# Side-chain recognition in a minibinder for phosphonoacetaldehyde hydrolase

The target was a bacterial phosphonoacetaldehyde hydrolase.

Target sequence: MLPKLVVFDMAGTTVHDADFVNLAVVHGFAAKGVEIEIDHINPLMGIPKPIAIARVLEQIGDDRFVDASFVDEVHEVFLAEMLRFYHEDPRVREIDGASQVFRVLREHGVKIALDTGFSRPIADVILDRLGWGERVIDYSVTSDEVARGRPYPDMIESAMRVLDVDDAALVAKVGDTPSDMDQGHAAGCGWVIGVWEGTHTREQLLDYDPTHLVGNVRQVATDVFGLVI

Starting minibinder sequence: MNPEDLSETMNEEDVRAVDAAAAKMDDVEEFERWFDEVLDVAVERMADAPESLQLRLQKLLLPVWIRFKRRMIAKRRREGRQ

Computed backbone of the complex, before any changes:
Amino acid sequence: MLPKLVVFDMAGTTVHDADFVNLAVVHGFAAKGVEIEIDHINPLMGIPKPIAIARVLEQIGDDRFVDASFVDEVHEVFLAEMLRFYHEDPRVREIDGASQVFRVLREHGVKIALDTGFSRPIADVILDRLGWGERVIDYSVTSDEVARGRPYPDMIESAMRVLDVDDAALVAKVGDTPSDMDQGHAAGCGWVIGVWEGTHTREQLLDYDPTHLVGNVRQVATDVFGLVI
Amino acid sequence: MNPEDLSETMNEEDVRAVDAAAAKMDDVEEFERWFDEVLDVAVERMADAPESLQLRLQKLLLPVWIRFKRRMIAKRRREGRQ
């Protein structure tokens, strides 16, 4: 049996999850005349970037670490560099077979939507680079475009409404994180499919009660829906 | 304040509470350890929020750190005049 709609997450599920953050910080500093080594940033991974920027300035003896305006200027270039990397870097690519899965599902009458935590500007750059226009996917929605992002059902419900799918039991959610599994369940999806070759292990995803668990997006088509790609 | 006291879905009121707690601290090493814990919890509690809200909260946390640092610089200057 096939769903009427499949909602795929982007990063880690259908789009390769490339990490540009450290280089974008280095470029943000360089644009403001501050030369730093990537090793200054590595220990600060995972913390909010305005604070990481200020701490790097303190570490290198730049008195502007207490100048919020200067820190904000570096941070704004960092944000612009992140967008530029998504626009230009060759590591921005589809996860192997994603667009073929979209095509095969659509050939069987299944609607394709993408949901994502990316901002709309970044999502649009990625979609444009991958050629994922109207001939490839039917809809996309970002967390900024709904009241609540994952694990709430809001993005799935947006896709259902726009694509005229009334019954969540006929919707499949595909993702690579625990939050994706919770999202699919919260929406009442008939299929909640985890892919473990993304950002979380098979074991981590099992704890969130997926209806199906496969390695990657190609196996969603072949192993869950029995399709030939 | 205890970093665990941050709301399950972080908001601006949480940042004000962090700011108030930071204002009472007077030791650089104690502050930095505490603030690291606050940041770890904050990142976790905003991970699924819309990107725009995450960015806003991150920007609001910066002045907290800067105000503490400025206060410690001023304190060092006063003590250095003695």

All structures and binding effects described here were computed rather than measured, and they may be mistaken.

## Trial 1: D48E and I66M

Binder D48, in the loop between helices 2 and 3, lay against target R150 and P151 and hydrogen-bonded to S179. Binder I66, in helix 3, touched target V66 and A68. For D48E with I66M, predicted binding to the target was steady.

The longer E48 formed a salt bridge with target R150 but gave up the hydrogen bond and the P151 contact. M66 reached additionally to target D67 and V71, and binder K59 gained a salt bridge with target D72. Gains and losses may have balanced, and the starting sequence remained the working design.

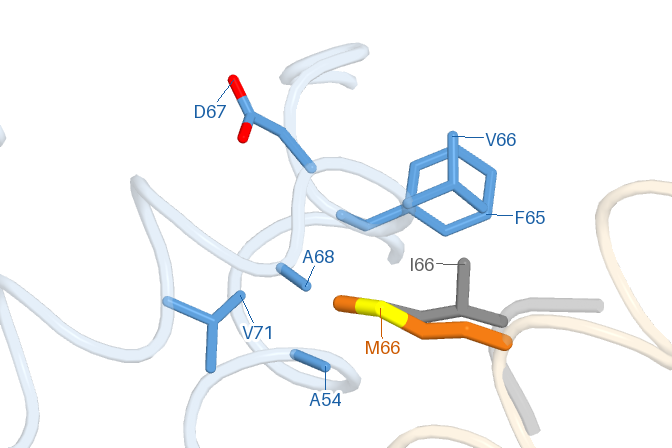
I66M near target F65, V66, D67, A68 and V71, with the old side chain in gray, the new one in orange and target residues in blue. These views use one predicted model apiece and draw its polar contacts as dashes; only those that persist from model to model count as bonds in the text.

## Trial 2: F35Y and K69F

Binder F35, in helix 2, rested on target I51. Binder K69, in helix 3, formed a salt bridge with target E58 and lay against F65. Following F35Y and K69F, the binder was predicted to bind much less tightly.

Y35 only grazed target I51, while F69 still met target F65 but had no charge to offer E58. Binder E51 also lost its backbone hydrogen bond to target D144. Weaker hydrophobic packing, the missing ion pair or both could have been responsible. The pair was discarded.

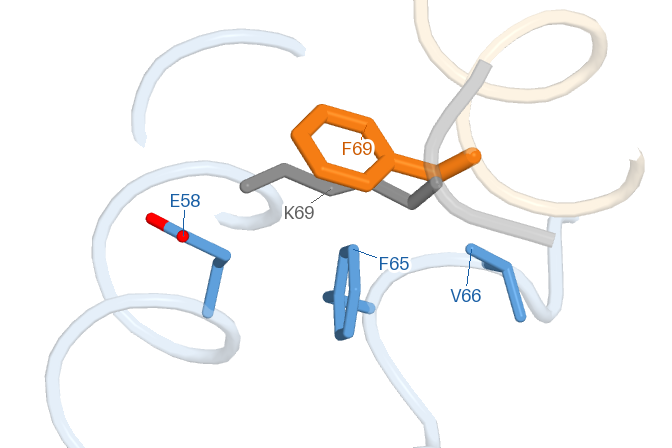
K69F beside target E58, F65 and V66.

## Trial 3: M10F and L60Q

Neither binder M10, in a loop, nor binder L60, in helix 3, made lasting contact with the target. The predicted effect of M10F and L60Q on affinity was negligible.

The new side chains also stayed clear of the target, which probably explained why an added ring and an added amide mattered so little. Neither was kept.

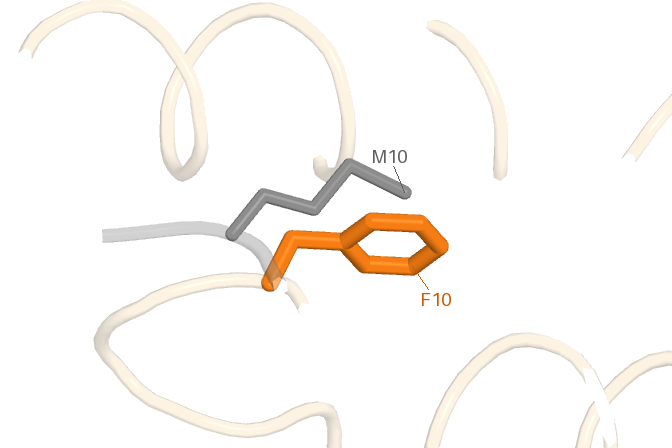
M10F, with no target residue near enough to be drawn.

## Trial 4: E51Q and W65R

Binder E51, in helix 3, hydrogen-bonded to target S119 and, through its backbone, to D144, whose negative charge lay close to its own. Binder W65, further along that helix, lay across target A54, R55, E58 and F65. Modeling suggested that, upon E51Q and W65R, the binder lost much of its affinity.

No reliable arrangement of the complex emerged. Arginine would have removed a broad aromatic surface and brought positive charge near target R55, a plausible cause, although the two mutations were not separated. Both were dropped.

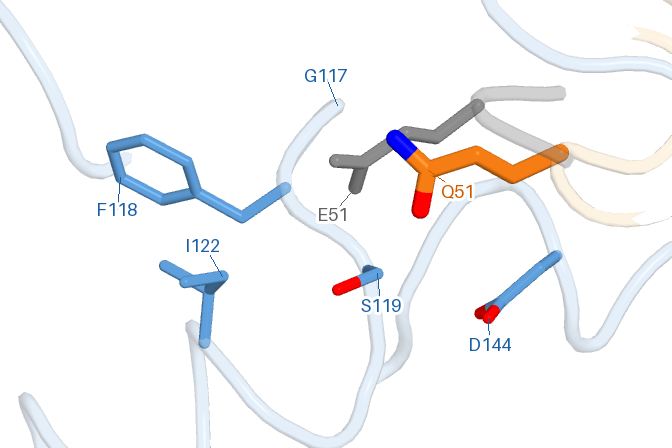
E51Q near target G117, F118, S119, I122 and D144.

## Trial 5: E51A and R70M

E51A shortened the binder glutamate that bonded to target S119. R70M replaced a binder arginine in helix 3 that touched target V66 and hydrogen-bonded to its backbone. For this pair, computed binding was essentially level with the working design, which was left unchanged.

A51 merely brushed target G117, S119, S143 and D144, and M70 still touched target V66 without the hydrogen bond. These polar contacts therefore seemed dispensable, though relief of the repulsion with target D144 may have offset their loss. Tolerance of alanine here also made W65R the likelier cause of the loss in trial 4.

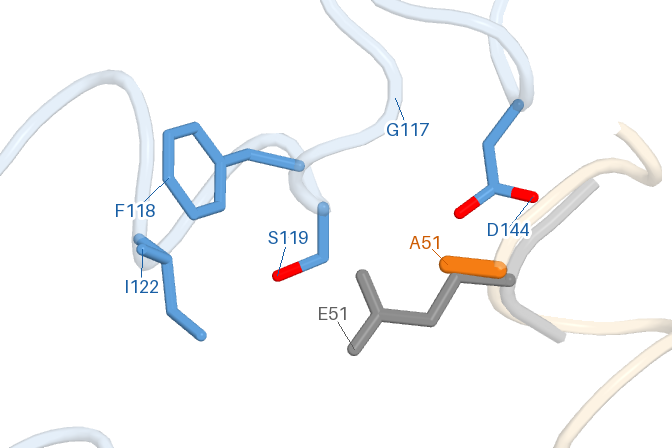
E51A near target G117, F118, S119, I122 and D144.

## Trial 6: N2D and D48P

Binder N2, near the amino terminus, had no persistent partner on the target, whereas binder D48 met target R150, P151 and S179. Following N2D and D48P, the binder was expected to bind more tightly.

P48 lay against target Y152 and made a main-chain hydrogen bond with the backbone of target G149. Binder E51 no longer packed against target S119, and binder S52 lost its backbone bond to target D144. Proline restricts backbone rotation and may have held the loop in a shape suited to the target. D2 made no contact, but a contribution from it could not be excluded. Both mutations entered the working design.

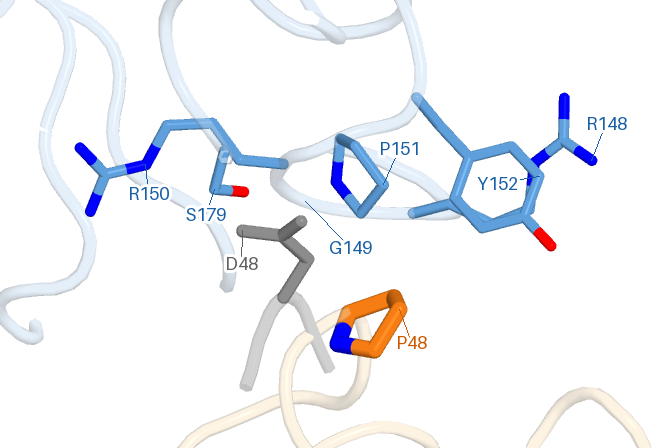
D48P beside target R148, G149, R150, P151, Y152 and S179.

## Trial 7: E13A and K24R

Binder E13 and K24 both sat in helix 1, without regular contact with the target. No appreciable effect on affinity was predicted for E13A and K24R.

A13 and R24 likewise found no partner, although binder E51 resumed its packing against target S119. These positions apparently had little part in recognition, and the mutations were not retained.

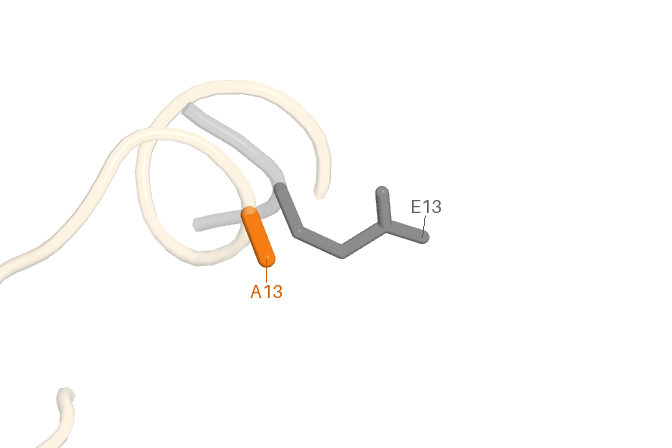
E13A, with no target residue within drawing range.

## Trial 8: E51I and L62M

In the working design, binder E51 bonded to target S119 and D144. Binder L62, in helix 3, nestled against the nonpolar target residues P50, I51 and V71. Modeling suggested that, upon E51I and L62M, the binder retained its affinity.

Binder I51 packed against target F118, S119 and D144 and preserved the backbone bond to D144. M62 touched target P50, A68 and V71 but no longer target I51, and binder L55 lost contact with target L79. Methionine, flexible and hydrophobic, seemed an adequate substitute for leucine. The working design stayed as it was.

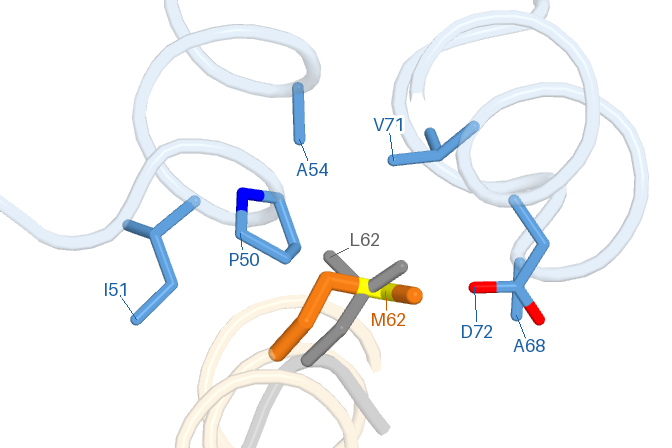
L62M among target P50, I51, A54, A68, V71 and D72.

## Trial 9: P48N and I73M

Binder P48 engaged target G149 and Y152, while binder I73, in helix 3, only skimmed target F65 and V66. For P48N with I73M, predicted binding was lower.

N48 touched target P151 but lost both the backbone bond to G149 and the packing against Y152. M73 remained as marginal as the isoleucine had been. The decline thus probably arose at position 48, supporting the interpretation of trial 6, and the working design kept its proline and isoleucine.

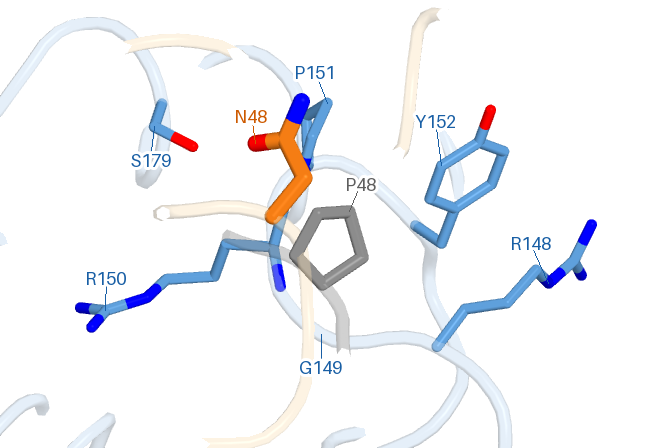
P48N beside target R148, G149, R150, P151, Y152 and S179.

## Trial 10: F35L and K69L

These mutations placed leucine at binder F35, which covered target I51, and at binder K69, which met target E58 and F65. Following F35L and K69L, the binder was predicted to hold the target far less tightly.

The model could not place the variant with confidence, and it was set aside. As in trial 2, the phenylalanine and the salt bridge to target E58 were removed together. At least one of them appeared important, but neither trial showed which.

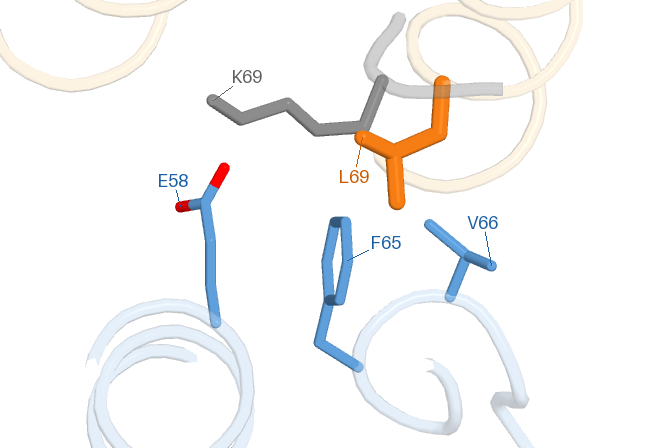
K69L near target E58, F65 and V66, with the variant laid onto the earlier design's pose.

## Trial 11: P50Y and L62K

Binder P50, in the loop before helix 3, had touched target D144 in the starting complex. Binder L62 occupied the patch formed by target P50, I51 and V71. The predicted effect of P50Y and L62K on affinity was strongly detrimental.

No trustworthy binding geometry was found. Lysine would have put a charge among nonpolar side chains, where shedding its water is costly, and tyrosine may have crowded or loosened the binder loop. Neither mutation was carried forward.

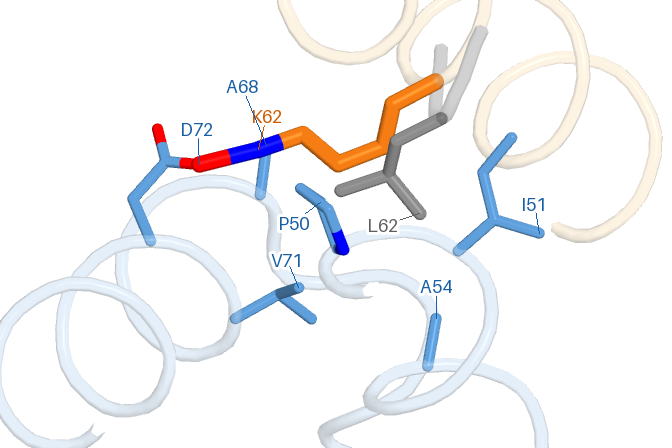
L62K among target P50, I51, A54, A68, V71 and D72.

## Trial 12: R16A and R56H

Binder R16, in helix 1, and binder R56, in helix 3, had no stable contacts with the target. Modeling suggested that, upon R16A and R56H, affinity stayed about the same.

Neither replacement engaged the target, so the two positive charges seemed to contribute little to binding. The working design was unaltered.

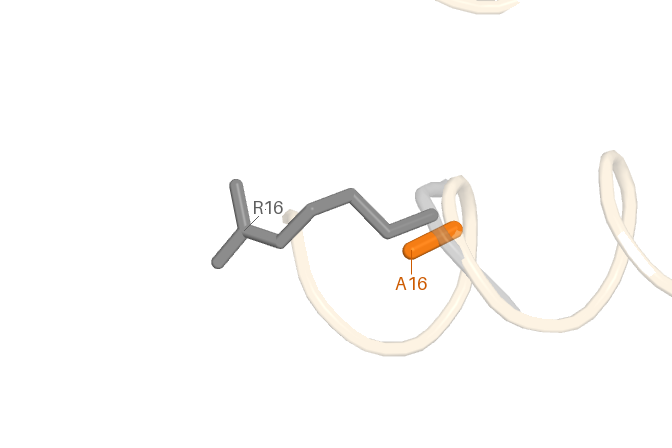
R16A, with no target residue close enough to appear.

## Trial 13: A47F and L62F

Binder A47, at the end of helix 2, made only glancing contact with target R150, and binder L62 sat against target P50, I51 and V71. For A47F with L62F, computed binding was much lower.

The position of the binder on the target became uncertain, and the pair was rejected. A rigid ring may have been too bulky at position 62, where leucine and methionine had fitted, or ill suited to the polar surroundings of position 47.

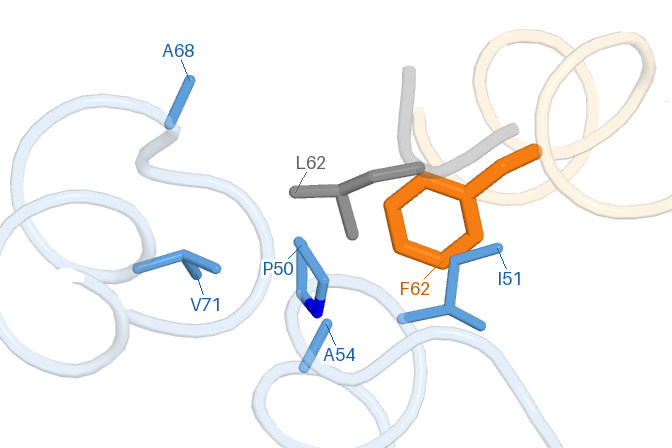
L62F among target P50, I51, A54, A68 and V71.

## Trial 14: V28D and A47E

Binder V28, in helix 2, did not engage the target, and binder A47 lay just within reach of target R150. Following V28D and A47E, the binder was expected to bind with higher affinity.

E47 lay along target R150, formed a salt bridge with it and hydrogen-bonded to target S179. It thereby took up partners that binder D48 had once held, while the proline stayed in place. This probably accounted for the gain, since D28 made no contact, although the mutations were not tested singly. Both joined the working design.

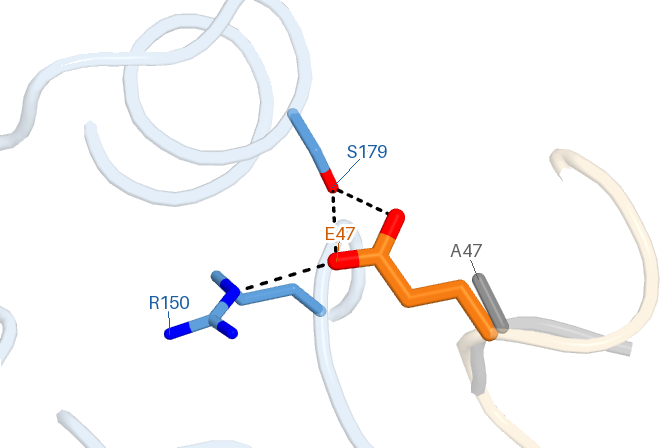
A47E beside target R150 and S179.

## Trial 15: E32W and V43R

Both positions lay in binder helix 2. E32 formed a salt bridge with target R55 while sitting near the like-charged E58, and V43 rested on target P48. The predicted effect of E32W and V43R on affinity was severely unfavorable.

The model gave no dependable complex. Tryptophan would have removed an ion pair, and arginine would have replaced a compact nonpolar contact with a long, charged side chain. Either could have disturbed the seating of the helix, and neither was adopted.

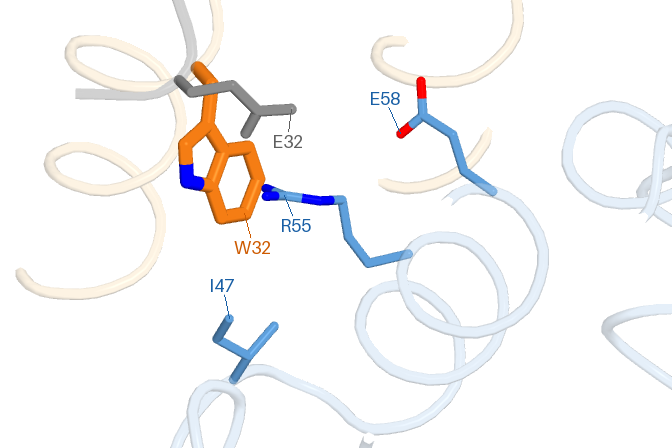
E32W near target I47, R55 and E58.

## The final design and what the target favored

The best design overall came from trial 14 and carried N2D, V28D, A47E and D48P. Its complex was modeled with confidence, and it was predicted to bind far better than the starting design.

Final sequence: MDPEDLSETMNEEDVRAVDAAAAKMDDDEEFERWFDEVLDVAVERMEPAPESLQLRLQKLLLPVWIRFKRRMIAKRRREGRQ

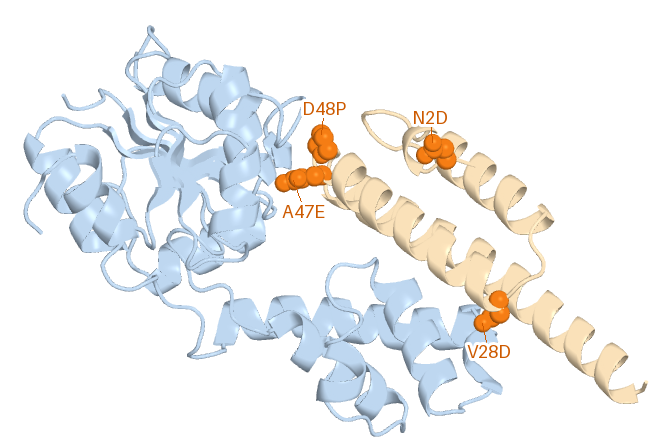
The whole final complex, with the target in pale blue, the binder in pale orange and the side chains that differ from the start as orange spheres.

The predictions favored a nonpolar core in which binder F35, L39 and V43 covered the target surface around P48 and I51. Binder position 62 suited leucine or methionine against target P50 and V71, and the broad ring of binder W65 spanned target A54, R55, E58 and F65. Around this core, binder E32 and D36 paired with target R55, binder K69 with target E58, and binder K59 with target E76. Several of these contacts were never varied and the rest only in paired mutations, so their individual importance remained an inference.

At the target loop from G149 to Y152, the predictions favored proline at binder position 48, next to a glutamate at 47 that reached target R150 and S179. Binder positions 51, 66 and 70 were more permissive, and the substitutions tried away from the interface mostly changed little. The models argued against pairs of mutations that put charge at binder positions 43, 62 or 65, placed bulky rings at 32, 47, 50 or 62, or gave up F35 and K69 together.